The target is an MRPL25 domain-containing protein from Agaricomycetes, or possibly one domain of it: MSQTAAISKALQRLLPSKLPSSLSSRPGNLFQVLSRYPNDGVGQKVHQTRWGPKGIAGSYWQVTRASLKQEGSHGKAWGKLIWRGKAVSKREERIRGALKYSWMQGTSHTPP

The starting design is a 79-residue minibinder: SPEEVRTYKMVIIIIRLLFREYLRRLQAQRARWLVAAGPGNRIGRRRAEQWFPRAVRDLERWRNIAMRRTRAKLAEARQ

The site runs from a largely hydrophobic target helix (I7, L11, L14), through a loop (L15, P16, L19, P20), to S22 and L23, with a more polar patch at S35 to D40. The binder meets it with two helices. All structures and outcomes here are computed predictions, and none has been measured.

Each round mutates the reference, meaning the best design so far, and its mutations carry forward only if the variant does better.

## Round 1

Does the I14→L, A66→L variant retain less affinity than the starting design? Yes, it is predicted to retain far less.

Binder L66 reaches beyond target L15 to L14 and P16, but position 14 lets go of target L11, and binder V11, I15 and W62 lose contacts too. The larger residue at 66 may wedge a close fit apart, though either mutation could be responsible.

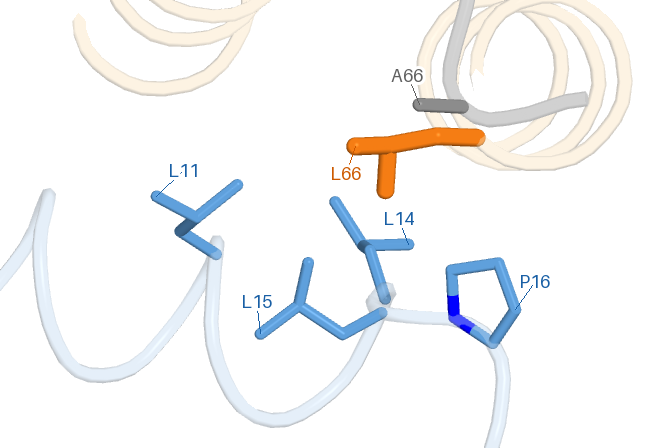
A66→L, with the old side chain gray, the new one orange, and target L11, L14, L15 and P16 blue. Each close-up shows one of several predicted models, with close polar atoms joined by dashes; the text goes by what most predictions agree on, which may be fewer bonds.

## Round 2

Is L26→F with A48→G beneficial, detrimental or neutral? About neutral in the prediction, so the reference stays.

The phenylalanine keeps target L23 and adds S22, while position 48 remains marginal. Binder Y22 and L59 slip off target L19 and P20 respectively, perhaps cancelling the gain.

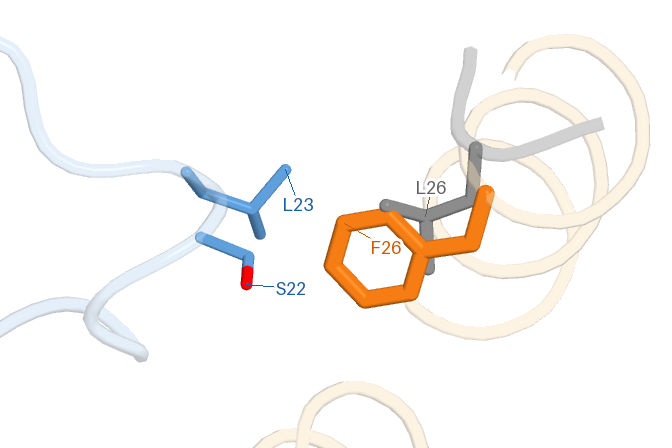
L26→F beside target S22 and L23.

## Round 3

Does the I14→K, W33→M variant bind less well than the reference? Yes, its predicted binding is weaker.

Lysine still meets target L11, but brings a charge to a greasy surface. Methionine gives up the tryptophan's hold on target P38 and N39, suggesting that a flat ring suits this spot better than a flexible chain.

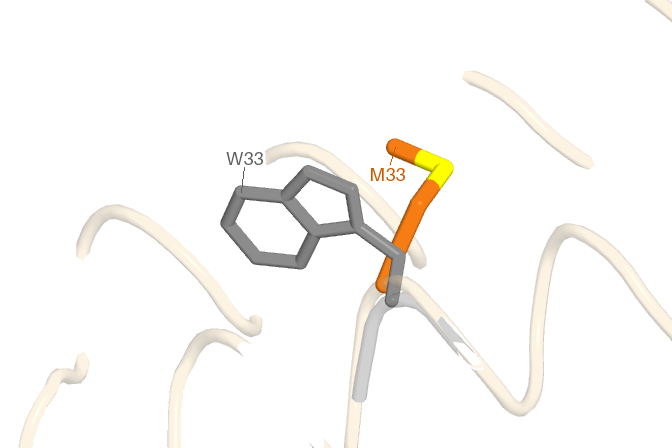
W33→M, with the old binder laid onto the new pose.

## Round 4

Do Y8→F, L26→I and R47→E leave the binder with less affinity? Yes, the computed affinity drops.

Without its hydroxyl, binder position 8 loses the hydrogen bond to target R13, and position 47 loses its bond to target N39. I26 still touches target L23, so the missing polar contacts are a plausible cost.

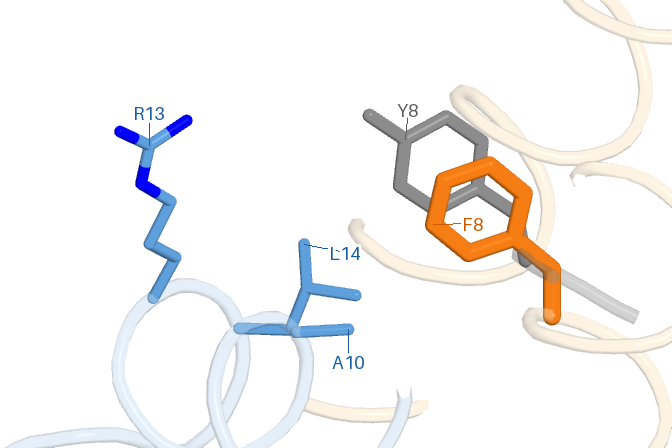
Y8→F near target A10, R13 and L14.

## Round 5

Are W62→Y, A66→I and R69→K together beneficial, detrimental or neutral? Strongly detrimental, as modelled.

In the reference, binder W62 spans target L15, P16, L19 and P20, while A66 and R69 meet target L15 and L14. The variant cannot be placed reliably on the target, so disruption of this cluster is only an inference.

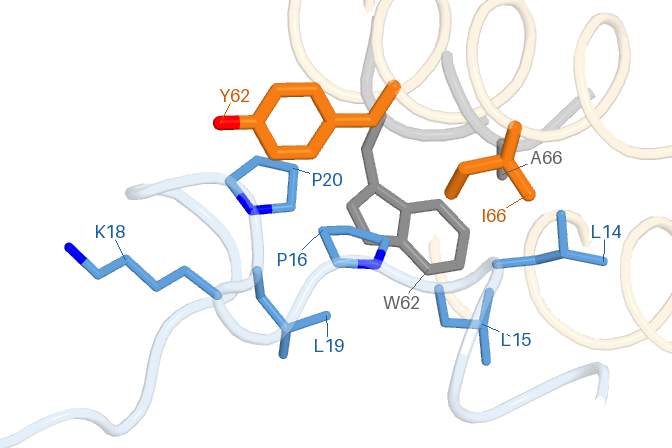
W62→Y and A66→I with target L14, L15, P16, L19 and P20.

## Round 6

Does the binder hold less well with A55→G and I65→P? Yes, it is expected to bind less well.

Position 55 still only grazes target S22, but 65 loses target P16, and binder W62 and A66 lose target L19 and L15 respectively. Glycine and proline both tend to destabilize helices, which may outweigh the hydrogen bonds gained elsewhere.

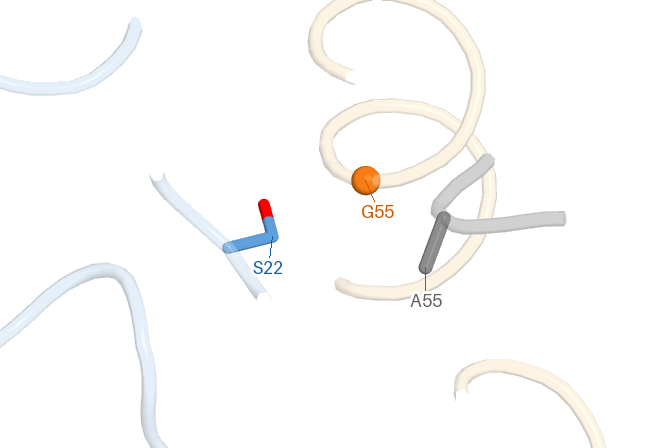
A55→G beside target S22.

## Round 7

Does the W62→V, T70→L variant retain less affinity? Yes, far less is predicted.

No trustworthy arrangement of the complex emerges, so the new contacts are unknown. Valine is probably too small to cover the target loop as tryptophan does, although replacing T70, which rests against target L14, may also matter.

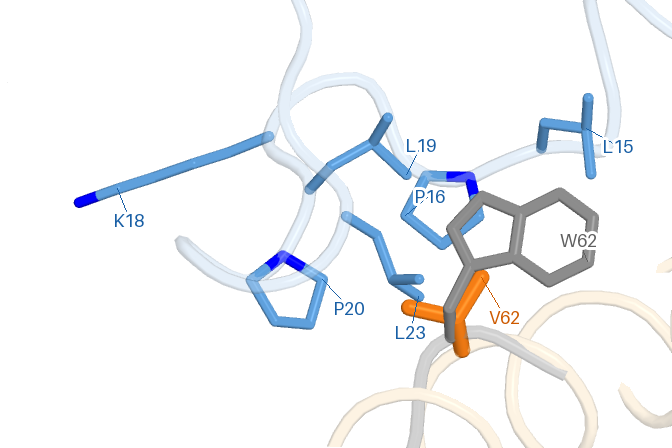
W62→V with target L15, P16, L19 and P20.

## Round 8

Which describes L26→R, A48→L and A66→V: beneficial, detrimental or neutral? The predicted effect is detrimental.

Each new side chain gains something: R26 a hydrogen bond to the target's S22 backbone, L48 firmer contact with target P38, and V66 contact with target L14 and P16. Yet binder I15, Y22 and W51 lose target L15, L19 and S22 respectively. New contacts may not repay the packing they displace.

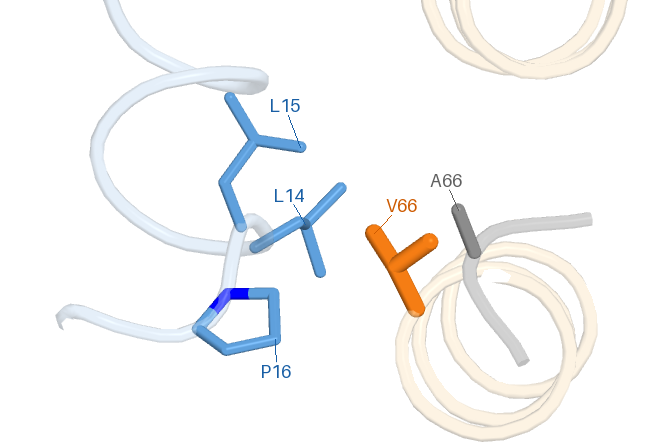
A66→V against target L14, L15 and P16.

## Round 9

Does the V35→A, D58→N variant bind less well? Yes, modelled binding weakens.

Binder position 35 has no lasting target contact either way, and 58 loosens against target P20. Binder W51 trades target S22 for a hydrogen bond to the S35 backbone, and binder R54 gains a salt bridge to target D40. These mixed changes do not explain the loss.

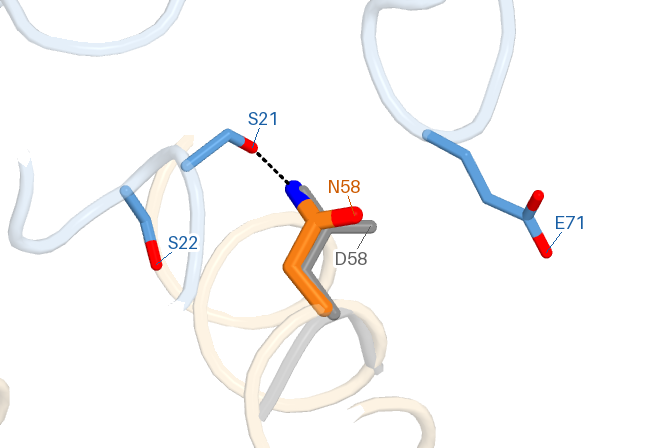
D58→N near target S21, S22 and E71, with the old binder laid onto the new pose.

## Round 10

Does the W33→F, R47→D variant retain less affinity? No, it is predicted to hold more, and it becomes the reference.

F33 lies against target Y37 and P38, where tryptophan meets P38 and N39. D47 stays against target N39 without arginine's hydrogen bond. A phenyl ring beside tyrosine and proline is a plausible gain, but neither mutation is tested alone.

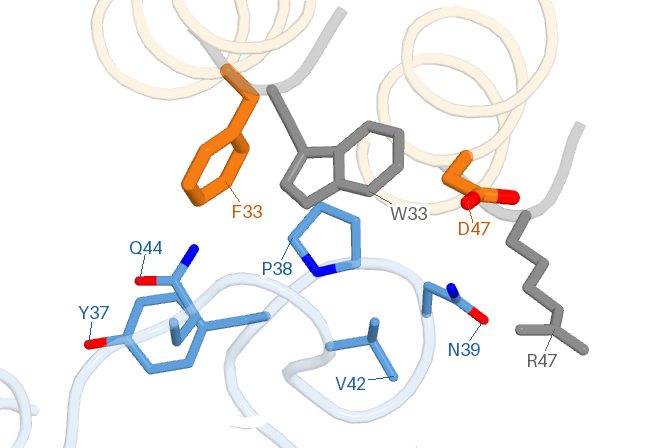
W33→F and R47→D with target Y37, P38 and N39.

## Round 11

Is adding A48→F and W62→I beneficial, detrimental or neutral? Highly detrimental, by prediction.

I62 keeps target P16 and L19 but loses L15 and P20, again suggesting that the loop needs a broad side chain. F48 settles on target P38 as binder F33 leaves Y37 and P38, so the rings may compete for one surface.

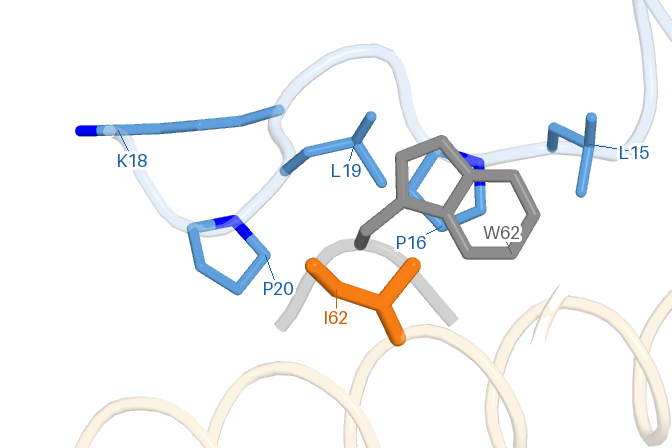
W62→I with target L15, P16, L19 and P20.

## Round 12

Does the L18→M, Y22→I, R69→S variant bind less well? Yes, computed binding is much weaker.

M18 sits more firmly on target L15, but I22 no longer reaches target L19, which binder W62 also loses. Serine gives up arginine's hydrogen bond to the target's L14 backbone. Uncovering L19 is one possible cost among these changes.

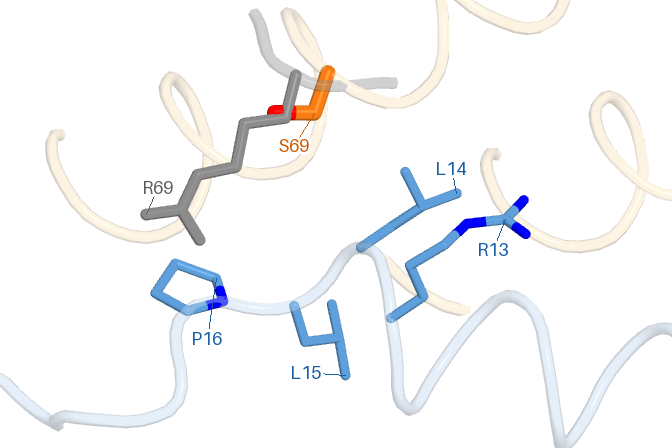
R69→S near target R13, L14, L15 and P16.

## Round 13

Do L26→M and A48→S leave less affinity than the reference has? Yes, the expected affinity is far lower.

M26 keeps target L23 and swaps S22 for P20, while position 48 still just brushes target P38. Binder D47 and W51 lose target N39 and Y37 respectively, although these modest shifts hardly explain so large a drop.

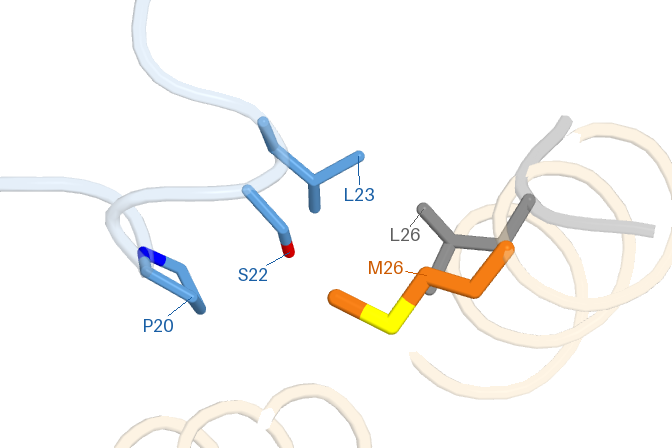
L26→M among target P20, S22 and L23.

## Round 14

Would you call D47→N with R69→L beneficial, detrimental or neutral? It is modelled as roughly neutral, and the reference stands.

N47 keeps the contact with target N39. L69 only skims target L14 and loses the backbone hydrogen bond. That bond thus seems dispensable here, which turns suspicion in round 12 toward the other mutations.

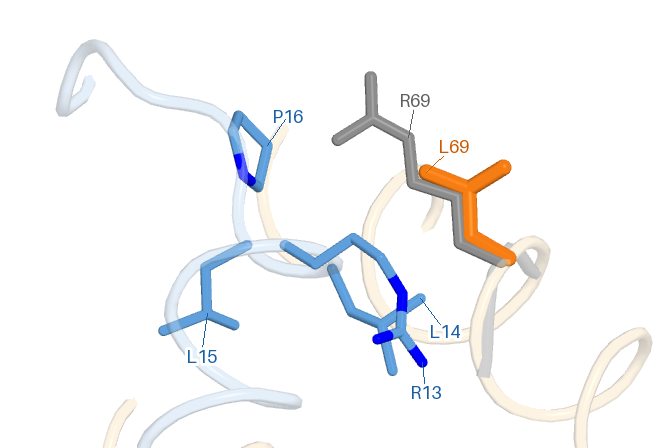
R69→L near target R13, L14, L15 and P16.

## Round 15

Does the Q29→R, L59→D variant bind less well? Yes, far less well in the prediction.

Where glutamine only grazes target S22, R29 meets target Y37 and hydrogen-bonds to the R36 backbone, while binder W51 loses S22. D59 stays against target P20, and holding a carboxylate on that nonpolar ring may be costly.

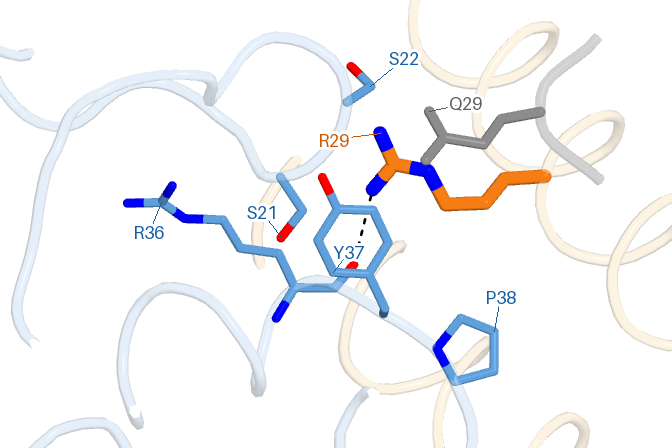
Q29→R with target S22, R36, Y37 and P38.

## Round 16

Does the I14→V, A66→L variant retain less affinity? Yes, predicted affinity falls sharply.

L66 spreads from target L15 onto L11, L14 and P16, but the shorter V14 scarcely reaches target L11, and binder I15 loses target L15. This echoes round 1, and again the two positions cannot be judged separately.

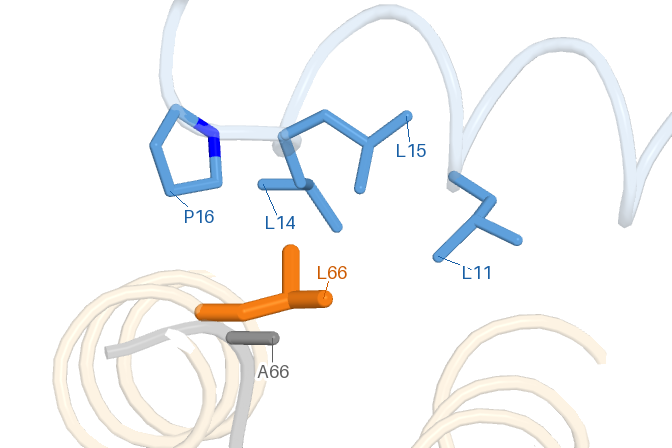
A66→L against target L11, L14, L15 and P16.

## Round 17

Are L18→I, L26→V and D47→I beneficial, detrimental or neutral as a set? The computed effect is detrimental.

Position 18 remains at the fringe of target L15, V26 keeps target L23 but loses S22, and I47 puts a nonpolar group against the target's polar N39. Binder F33, W51 and W62 lose target Y37, S22 and L19 respectively, which may outweigh gains elsewhere.

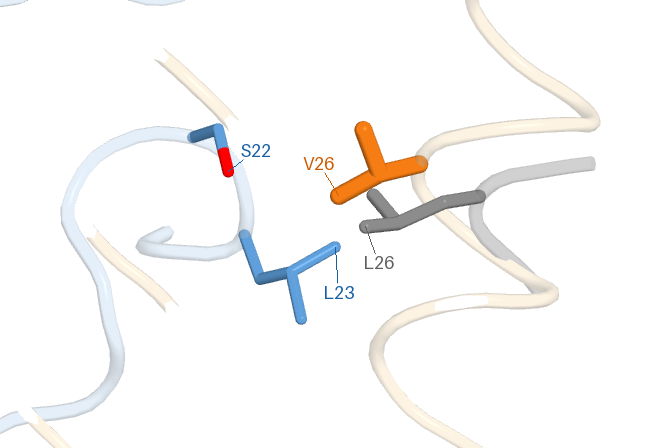
L26→V beside target S22 and L23.

## Round 18

Does the binder hold less well with I14→L and Q29→M? Yes, it is predicted to bind much less well.

M29 gains packing against target S22 and Y37, but binder W51 loses Y37 and its hydrogen bond to the target's R36 backbone, perhaps crowded out. Leucine at 14 again loosens the contact with target L11.

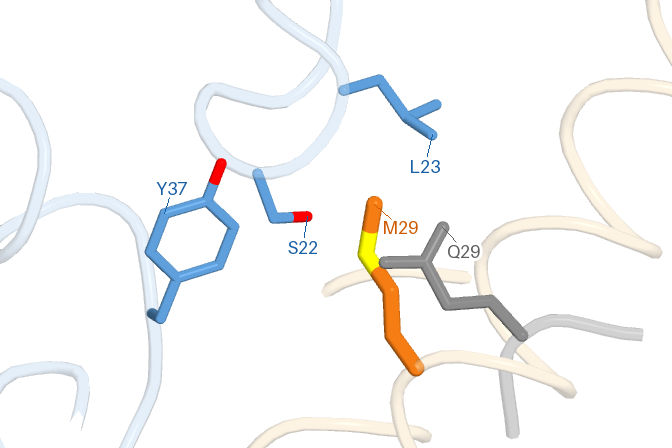
Q29→M among target S22, L23 and Y37.

## Round 19

Does the A31→D, P53→R, D58→N variant retain less affinity? No, it is predicted to hold more, and it becomes the reference.

N58 meets target P20 and E71, whereas aspartate only brushes P20 and S21. Positions 31 and 53 make no lasting target contact before or after. Binder R54 pairs with target D40 and W51 bonds to the target's S35 backbone, but both contacts also accompany D58→N in round 9, which fares worse. Removing a proline may steady the second helix, though no mutation can take sole credit.

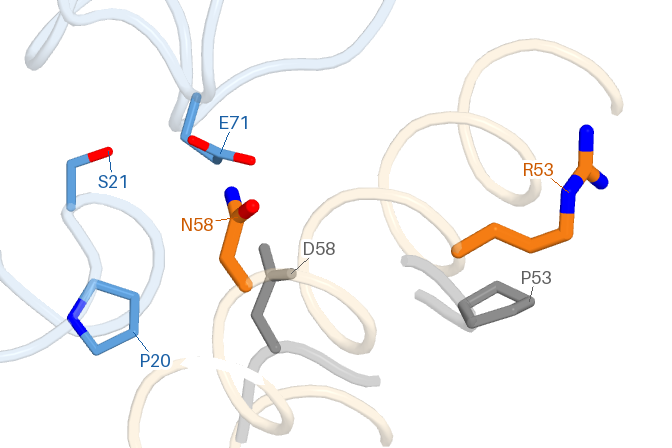
D58→N and P53→R with target P20, S21 and E71.

## What the target wants

The best design comes from round 19 and carries A31→D, W33→F, R47→D, P53→R and D58→N: SPEEVRTYKMVIIIIRLLFREYLRRLQAQRDRFLVAAGPGNRIGRRDAEQWFRRAVRNLERWRNIAMRRTRAKLAEARQ

It is predicted to bind far better than the start, with a confidently modelled interface.

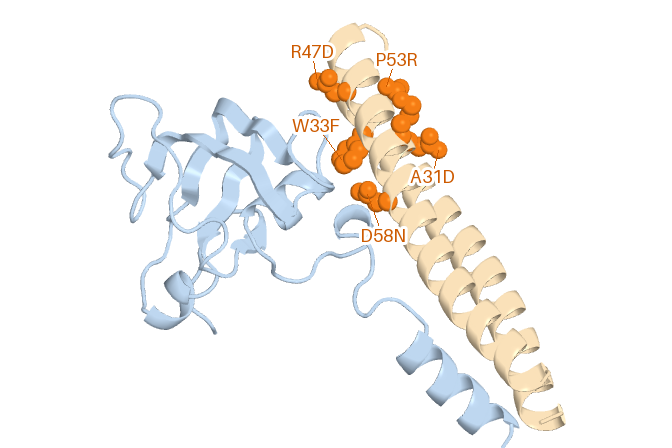
The final complex, with the target pale blue, the binder pale orange and side chains changed from the start as orange spheres.

The predictions favor a snug hydrophobic core: binder V11 and I14 on target L11, binder I15 and a small A66 on target L15, and the broad rings of binder Y22 and W62 over target L19 and its neighbors. Farther along, they favor leucine at 26 against target S22 and L23, and aromatics at 33 and 51 against target Y37 and P38, with W51 also bonding to the target backbone.

At the rim they favor polar residues: binder D47 by target N39, N58 by target P20 and E71, and salt bridges from binder R54 and R61 to target D40 and E71. Positions 47 and 69 show some tolerance, and binder K73 near target R13 remains a possible, untested repulsion.

Since the mutations always come in groups, the warnings are inferences. The predictions disfavor shrinking binder W62, enlarging A66 or Q29, replacing I14, putting charge at 59, and adding proline within a helix.